How does a small binder grip a surface where charged and greasy side chains sit side by side? The target, a flavodoxin-like fold domain-containing protein from Sphingomonas, offers an acidic helix, a valine-rich strand and an arginine-bearing loop. Covering hydrocarbon generally pays, but polar groups stripped of water need new partners.

The target sequence: MNSPDSTVIRHHLVLANPSRTSFDGQIVDTYVETVERLGQQVVVRDLYAMGFDPVLRNEERPIEGDGQLSDDVAAELELLGASDILVLVYPIWFALPPAILKGYVDRVLGSNYSFRDVQAQAGHPAVKGKPLLSFSTSGTSLAWLHEKGQVGSLREIFDAYLWQGLGMTRAEHIRIDSVVPDMDADYAAEQLERVRSTAERTCAMLLSDRHSARTAAVMSRTND

The starting nanobody: QGQLVESGGGLVQPGGSLRLSCADAGSILSEYITAWYRQAPGKERELVARILYSGGTKYADFVKGRFTISRDNAKSTLYLQMNSLKPEDTAMYYCARLAGTVDDDVAYWGQGTRVTVSA

The predicted pose of the binder on its target:
């Protein structure tokens, strides 16, 4: 791994799958290889490998507790704050993201960020102004999930809630269904091509966003 | 969480080759991004090579095609094939399980194996 360069575009990728030899591991590998080939950086946070504790303690709560930043949360906030995008990779378990990912939301993305901040869309300092990109996998078909209302519900209560409530710029969710141990090899390759194509487009978008932000900052100073 | 045990180090002439091995007693190496690091006397540990979950590799610039990282998941063993060795490759070599991809994000270090390239 190379030393971080403050000018290099960085993707903060959170992986929440207990099996790294799963299809989610292949998604991560494809994403990382694509981003690095394009001269950008990926910081991978493998929550299961980290032994990340998903349980929010009372001391960590911003109002009712002391707003304590545990060492692990502080480390995540530093990495995330230095990044240009939040990327999530996770399986759908019982219609929702895994508990460990929700715990990451509770403890890290929710750090010192009250329900009043969410309602006001104040913007969490670690992610404000950054896009959200998600890759989720499901053993069941997308058609079945959509018919049961899962697709729309997750979009509203998780994807949209996060990007709007935390002050992020946009959310994109790539859903890969029918992920089973004996999945068709051509289908798997097609889905990994979607990952590669999305990573390429995301790298281009982040370069464009950085250019636009620098142009806006220059215009603001000259208008003073 | 198992121990990581490196082997295959030793004394070699410039231009020679060595193959380092790292055995994971816990047989969980495939569950991590894994890597080789090195530390020359008086210097910081530096990444040599890493291997992703499904085999994607990355090498430090100083490797310049001379080293190859590989992993045998059935044996839970990580390898570093080192060819065209130079005196500046003299260092302690460590295998590692990574919890992420930043330099300080090593979840577990091996004990190290010494490589000496004697001019």
């Amino acid at each position: 791994m190379n030393s971080p360069d403050s000018t290099v575009i960085r993707h903060h990728l959170v992986l929440a799958n207990p099996s790294r030899t799963s299809f989610d591991g292949q998604i991560v590998d494809t994403y990382v290889e694509t981003v690095e080939r394009l001269g950008q950086q990926v910081v991978v946070r493998d929550l299961y490998a980290m032994g990340f504790d998903p349980v929010l303690r009372n001391e960590e709560r911003p109002i009712e507790g002391d707003g304590q930043l545990s060492d692990d949360v502080a480390a995540e906030l530093e990495l995330l704050g230095a990044s240009d995008i939040l990327v999530l990779v996770y399986p759908i378990w019982f219609a929702l993201p895994p508990a460990i990912l929700k715990g990451y939301v509770d403890r890290v993305l929710g750090s010192n960020y009250s329900f009043r901040d969410v309602q006001a869309q104040a913007g969490h300092p670690a992610v404000k102004g950054k896009p959200l990109l998600s890759f989720s996998t499901s053993g069941t078909s997308l058609a079945w999930l959509h018919e049961k209302g899962q697709v729309g519900s997750l979009r509203e209560i998780f994807d949209a809630y996060l990007w709007q409530g935390l002050g992020m710029t946009r959310a994109e969710h790539i859903r890969i269904d029918s992920v089973v141990p004996d999945m068709d090899a051509d289908y798997a390759a097609e889905q990994l091509e979607r990952v590669r194509s999305t990573a390429e487009r995301t790298c281009a978008m982040l370069l464009s966003d950085r250019h636009s932000a620098r142009t806006a900052a220059v215009m603001s100073r000259t208008n003073d | 969480q198992g121990q990581l045990v490196e082997s295959g180090g030793g004394l070699v002439q410039p231009g020679g080759s060595l193959r380092l091995s790292c055995a994971d007693a816990g047989s969980i190496l495939s569950e991590y991004i894994t890597a080789w690091y090195r530390q020359a006397p008086g210097k910081e540990r530096e990444l040599v090579a890493r291997i992703l979950y499904s085999g994607g590799t990355k090498y430090a610039d100083f490797v310049k095609g001379r080293f190859t990282i590989s992993r045998d998941n059935a044996k839970s063993t990580l390898y570093l094939q080192m060819n065209s060795l130079k005196p500046e490759d003299t260092a302690m070599y460590y295998c590692a399980r990574l919890a992420g991809t930043v330099d300080d994000d090593v979840a577990y270090w091996g004990q190290g194996t010494r490589v000496t390239v004697s001019a």

All structures and binding effects here were estimated by computation, and none was tested experimentally. Each variant was made from the running best and compared with it, with mutations always in the binder.

## Variant 1: S54A

We begin in CDR2, where S54 lay against target D29 and hydrogen-bonded to it through the backbone. With S54A, the modelled interface improved. Alanine kept both contacts and reached target Q26, while new backbone bonds linked binder G56 and T101 to target D29 and V44, respectively. The hydroxyl was apparently dispensable, and A54 was carried forward.

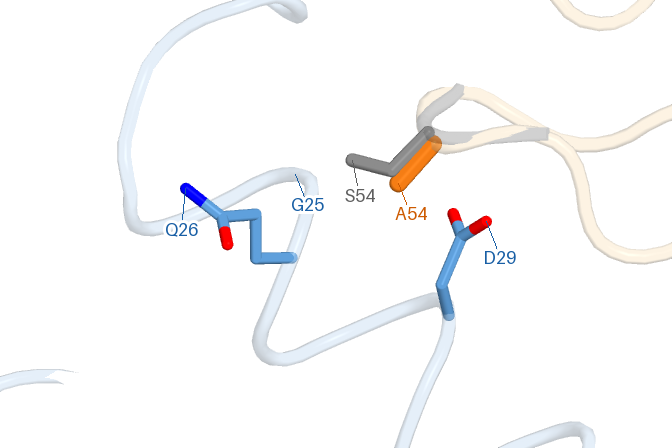
S54A beside target Q26 and D29, with the old side chain gray, the new one orange and target residues blue. The close-ups each come from a single predicted structure, whose polar contacts are dashed; the text follows the consensus of the predictions, so the two can differ.

## Variant 2: Y53F and T101F

Y53 nestled among target L15, R20, G25 and V28, hydrogen-bonding to D46 and, through its backbone, D29. T101 bonded to the target backbone at V42 and V44. Making both phenylalanine was predicted to be severely damaging. No reliable binding pose emerged. Losing two hydroxyls may explain this, though neither mutation was isolated.

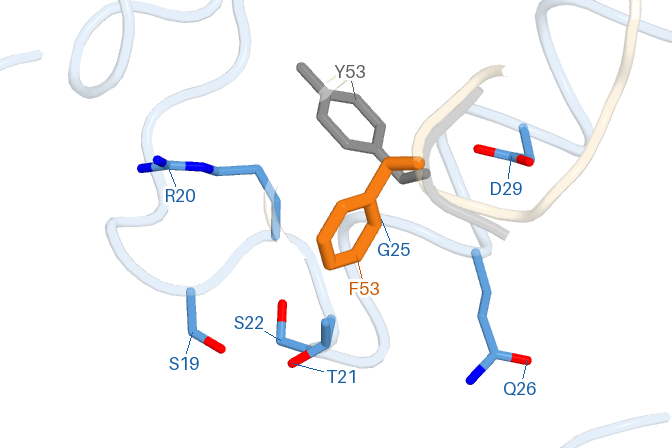
Y53F, overlaid on the earlier pose, near target R20, G25 and D29.

## Variant 3: L52F and A99S

L52 rested on target D29 and V32, while A99, in CDR3, touched target A49 and M50 and paired backbones with D46. L52F with A99S was computed to be highly unfavorable. The binder's placement became uncertain, perhaps through crowding by the ring or added polarity beside nonpolar residues.

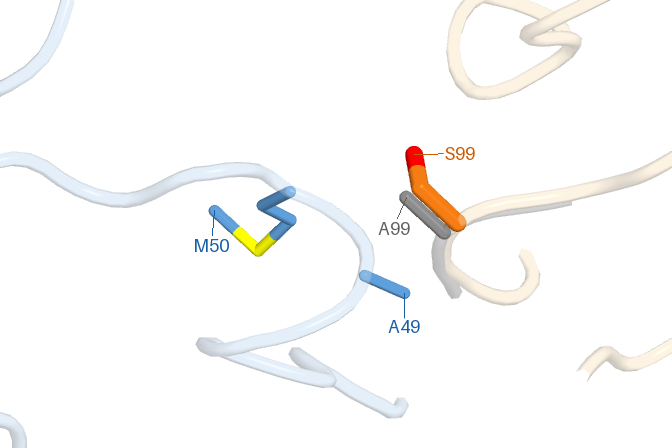
A99S beside target A49 and M50.

## Variant 4: A99T and V102G

Now take the same alanine, beside target A49 and M50, along with V102, which leaned on target V43. Together, A99T and V102G were predicted to be advantageous. Threonine preserved alanine's contacts, while glycine only grazed V43. The contacts do not explain the gain, and both mutations entered the running best.

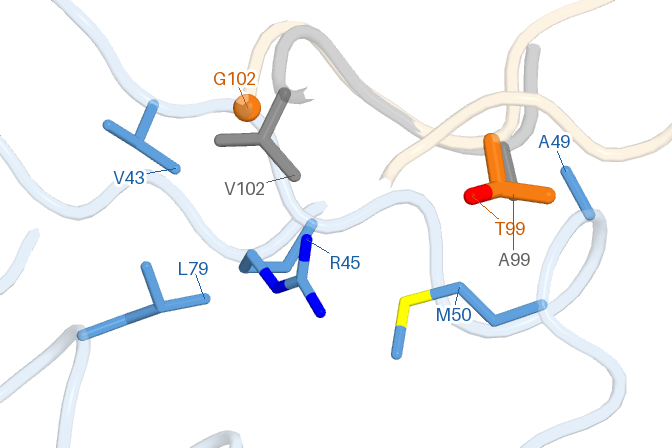
A99T and V102G with target V43, A49 and M50.

## Variant 5: G56R

Back in CDR2, G56 made a backbone hydrogen bond to target D29. With G56R, the modelled interface deteriorated. Arginine kept that bond and lay against target D29 and E33, yet formed no salt bridge. Possibly glycine's flexibility was worth more than a positive charge near those acids.

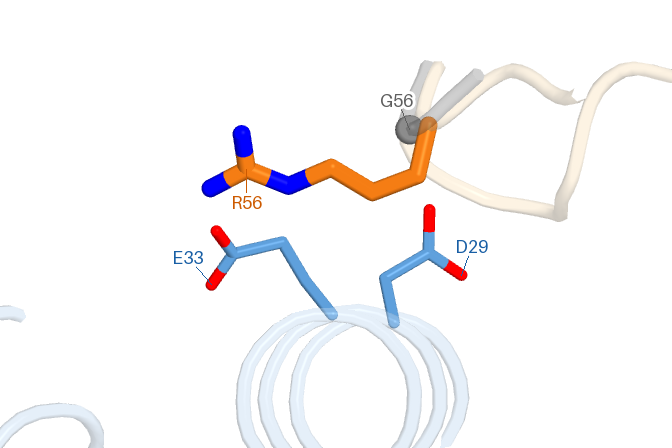
G56R beside target D29 and E33.

## Variant 6: Y32E and G56L

That glycine, bonded to target D29, next became leucine, while Y32, a CDR1 residue resting on target A49, became glutamate. The pair was computed to be strongly unfavorable. No dependable pose remained; either a stiffer loop or a charge against alanine could have been responsible.

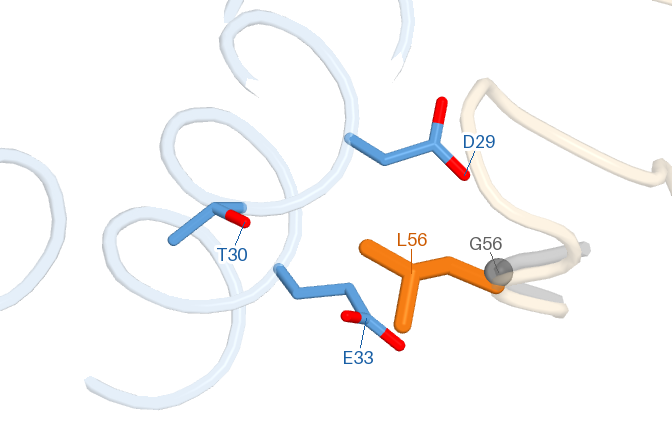
G56L, overlaid on the earlier pose, near target D29, T30 and E33.

## Variant 7: I33W and L98F

I33 in CDR1 only brushed target V44, as L98 in CDR3 did target A49. Enlarging both into aromatics was predicted to be very damaging. The complex could not be modelled with confidence, suggesting that a light contact need not mean spare room.

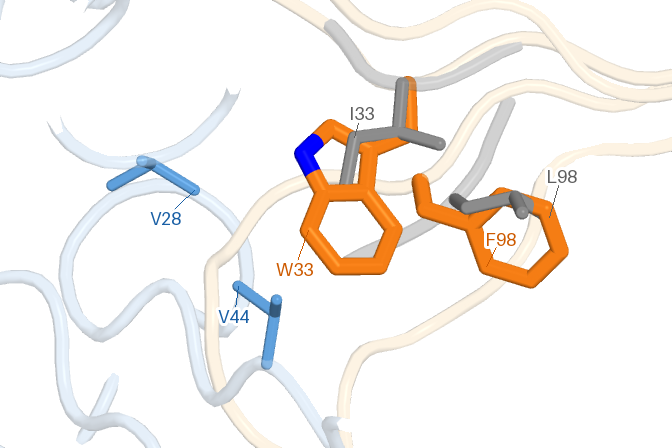
I33W and L98F, overlaid on the earlier pose, with target V28 and V44.

## Variant 8: L98F

What about L98F alone, at that glancing contact with target A49? The modelled interface deteriorated sharply. Phenylalanine found no lasting partner, and binder E31 lost hydrogen bonds to target T21 and the R20 backbone. The ring may have disturbed the binder's own loop packing. The effect of I33W alone remained unknown.

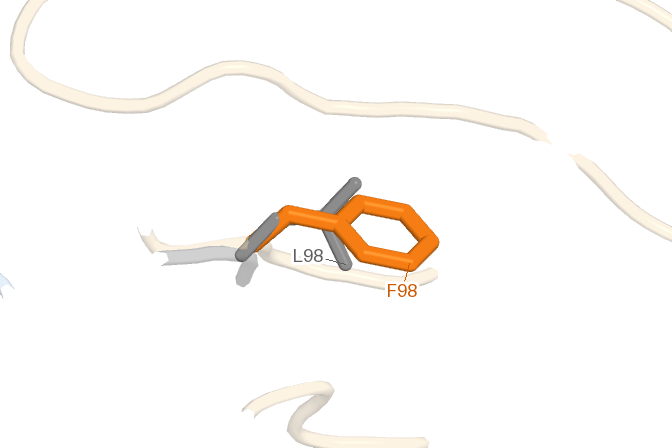
L98F, with no target residue close enough to draw.

## Variant 9: G100R

G100, in CDR3, made only faint contact with target V44. Arginine here was computed to be highly unfavorable. No trustworthy pose was found, plausibly because a long side chain could not fit where the neighboring binder residues paired with the target strand.

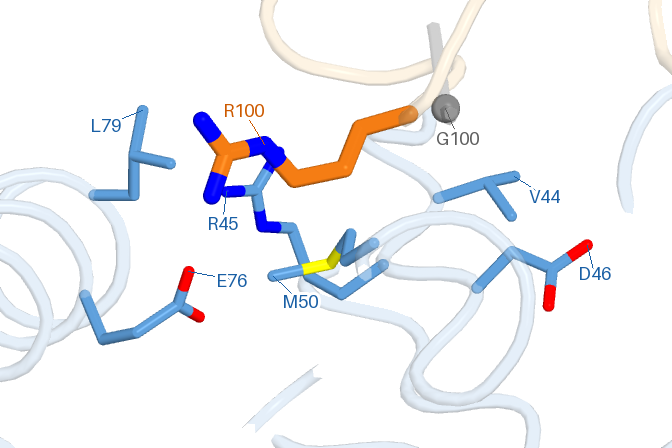
G100R, overlaid on the earlier pose, near target V44, R45 and D46.

## Variant 10: Y53P

Recall that Y53 sat among target L15, R20, G25 and V28, bonded to D29 and D46. Y53P was predicted to be severely damaging. Proline touched only R20, and binder E31 lost its hydrogen bonds and salt bridge to that same arginine. Tyrosine therefore seemed to anchor CDR2 and help position CDR1.

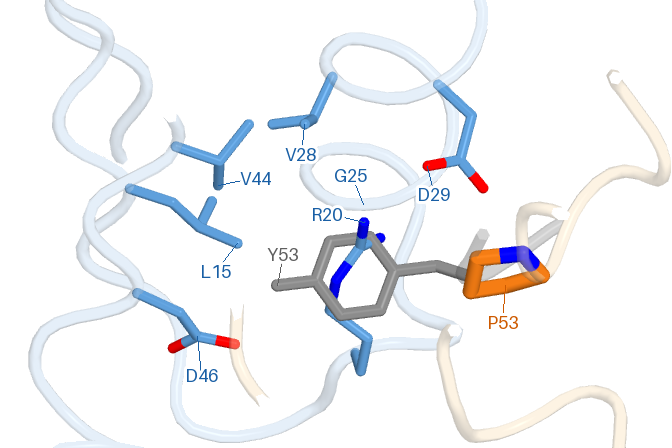
Y53P among target L15, R20, V28 and D46.

## Variant 11: G55L and D105Y

G55 in CDR2 offered a backbone bond to target D29, and D105 in CDR3 formed a salt bridge with target R45. Under G55L and D105Y, the modelled interface deteriorated greatly. With no credible pose, a strained turn and a lost charge pair both remained possible causes.

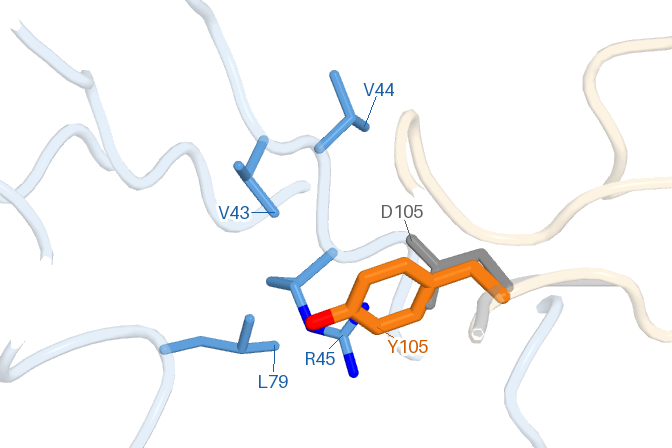
D105Y, overlaid on the earlier pose, near target V43, R45 and L79.

## Variant 12: E31N

E31, in CDR1, engaged the target loop, touching S19, hydrogen-bonding to R20 and T21, and pairing charges with R20. E31N was computed to be unfavorable. Asparagine merely rested against R20; shorter and neutral, it probably could not sustain the polar network.

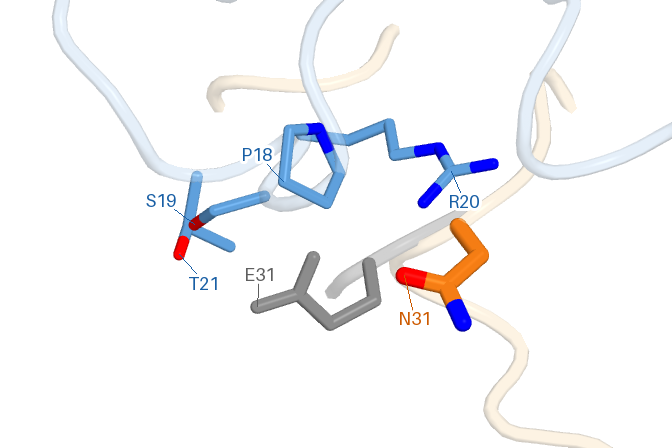
E31N beside target S19, R20 and T21.

## Variant 13: T101M and D103P

In CDR3, T101 touched target V44 and bonded to the backbone of V42 and V44, while binder D103 had no steady partner. T101M with D103P was predicted to be advantageous. Methionine kept the backbone pairing with V44 and lay across target V32 and V44, and proline met target L79. Binder K58 gained packing against target E36, although binder D105 lost its salt bridge. Added nonpolar contact likely outweighed the lost polar bonds, and both mutations joined the running best, sharing the credit.

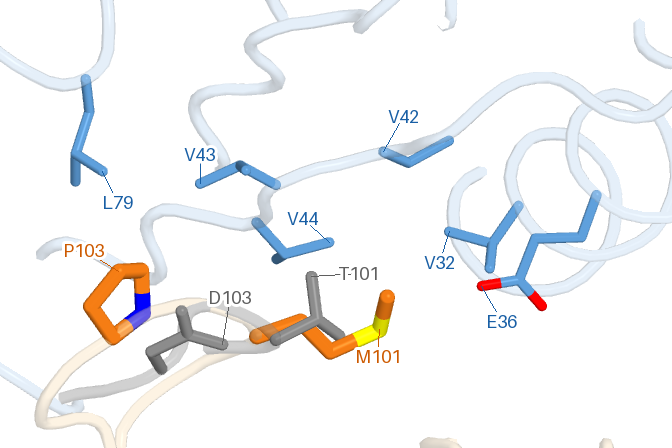
T101M and D103P with target V32, V44 and L79.

## Variant 14: R50Y and Y53N

R50, in CDR2, formed a salt bridge with target E36, and Y53 filled the space by target L15 and V28. R50Y with Y53N was computed to be strongly unfavorable. The binder had no well-defined placement, perhaps because a charge pair and an aromatic anchor vanished together.

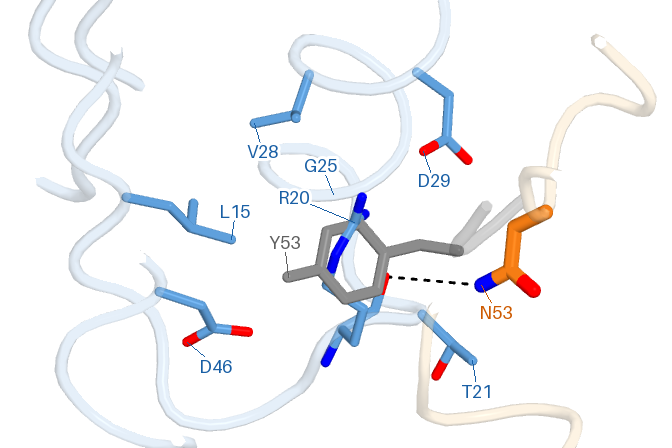
Y53N among target L15, R20, V28 and D46.

## Variant 15: Y32E and L52V

Y32 lay on target A49, and L52 on target D29 and V32. When Y32E was combined with L52V, the modelled interface deteriorated badly. No convincing pose emerged. Both mutations may have removed useful packing, but neither was tried alone.

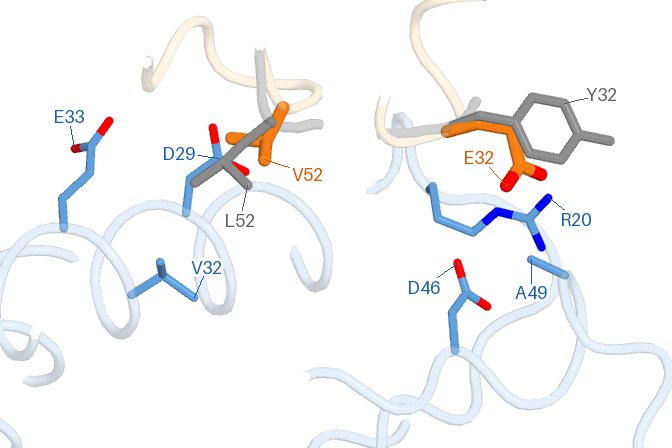
Y32E and L52V, overlaid on the earlier pose, with target D29, V32 and A49.

## The overall picture

The best design was variant 13, carrying S54A, A99T, T101M, V102G and D103P. Its interface was confidently modelled and computed to be far more favorable than the starting one.

Its sequence: QGQLVESGGGLVQPGGSLRLSCADAGSILSEYITAWYRQAPGKERELVARILYAGGTKYADFVKGRFTISRDNAKSTLYLQMNSLKPEDTAMYYCARLTGMGPDDVAYWGQGTRVTVSA

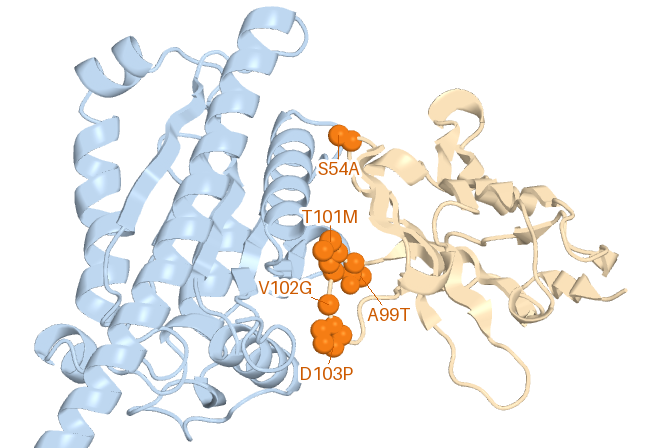
The final complex, with the target pale blue, the binder pale orange and side chains differing from the start as orange spheres.

So what does this target want? In CDR2, the predictions favored tyrosine at 53, supplying both ring and hydroxyl, followed by small residues at 54 to 56 whose backbones bonded to target D29. In CDR1, they preferred glutamate at 31 against the target loop. The best design also retained R50 and K58 opposite target E36, and packing from binder Y32 and L52, though none of these was tested alone.

In CDR3, the predictions favored backbone pairing from 99 and 101 to the target strand, with threonine at 99, glycine at 102 and nonpolar residues at 101 and 103. They argued against phenylalanine at 98, arginine at 56 or 100, and proline at 53. Added bulk appeared useful where it reached a hydrophobic patch while leaving the backbone pairing intact.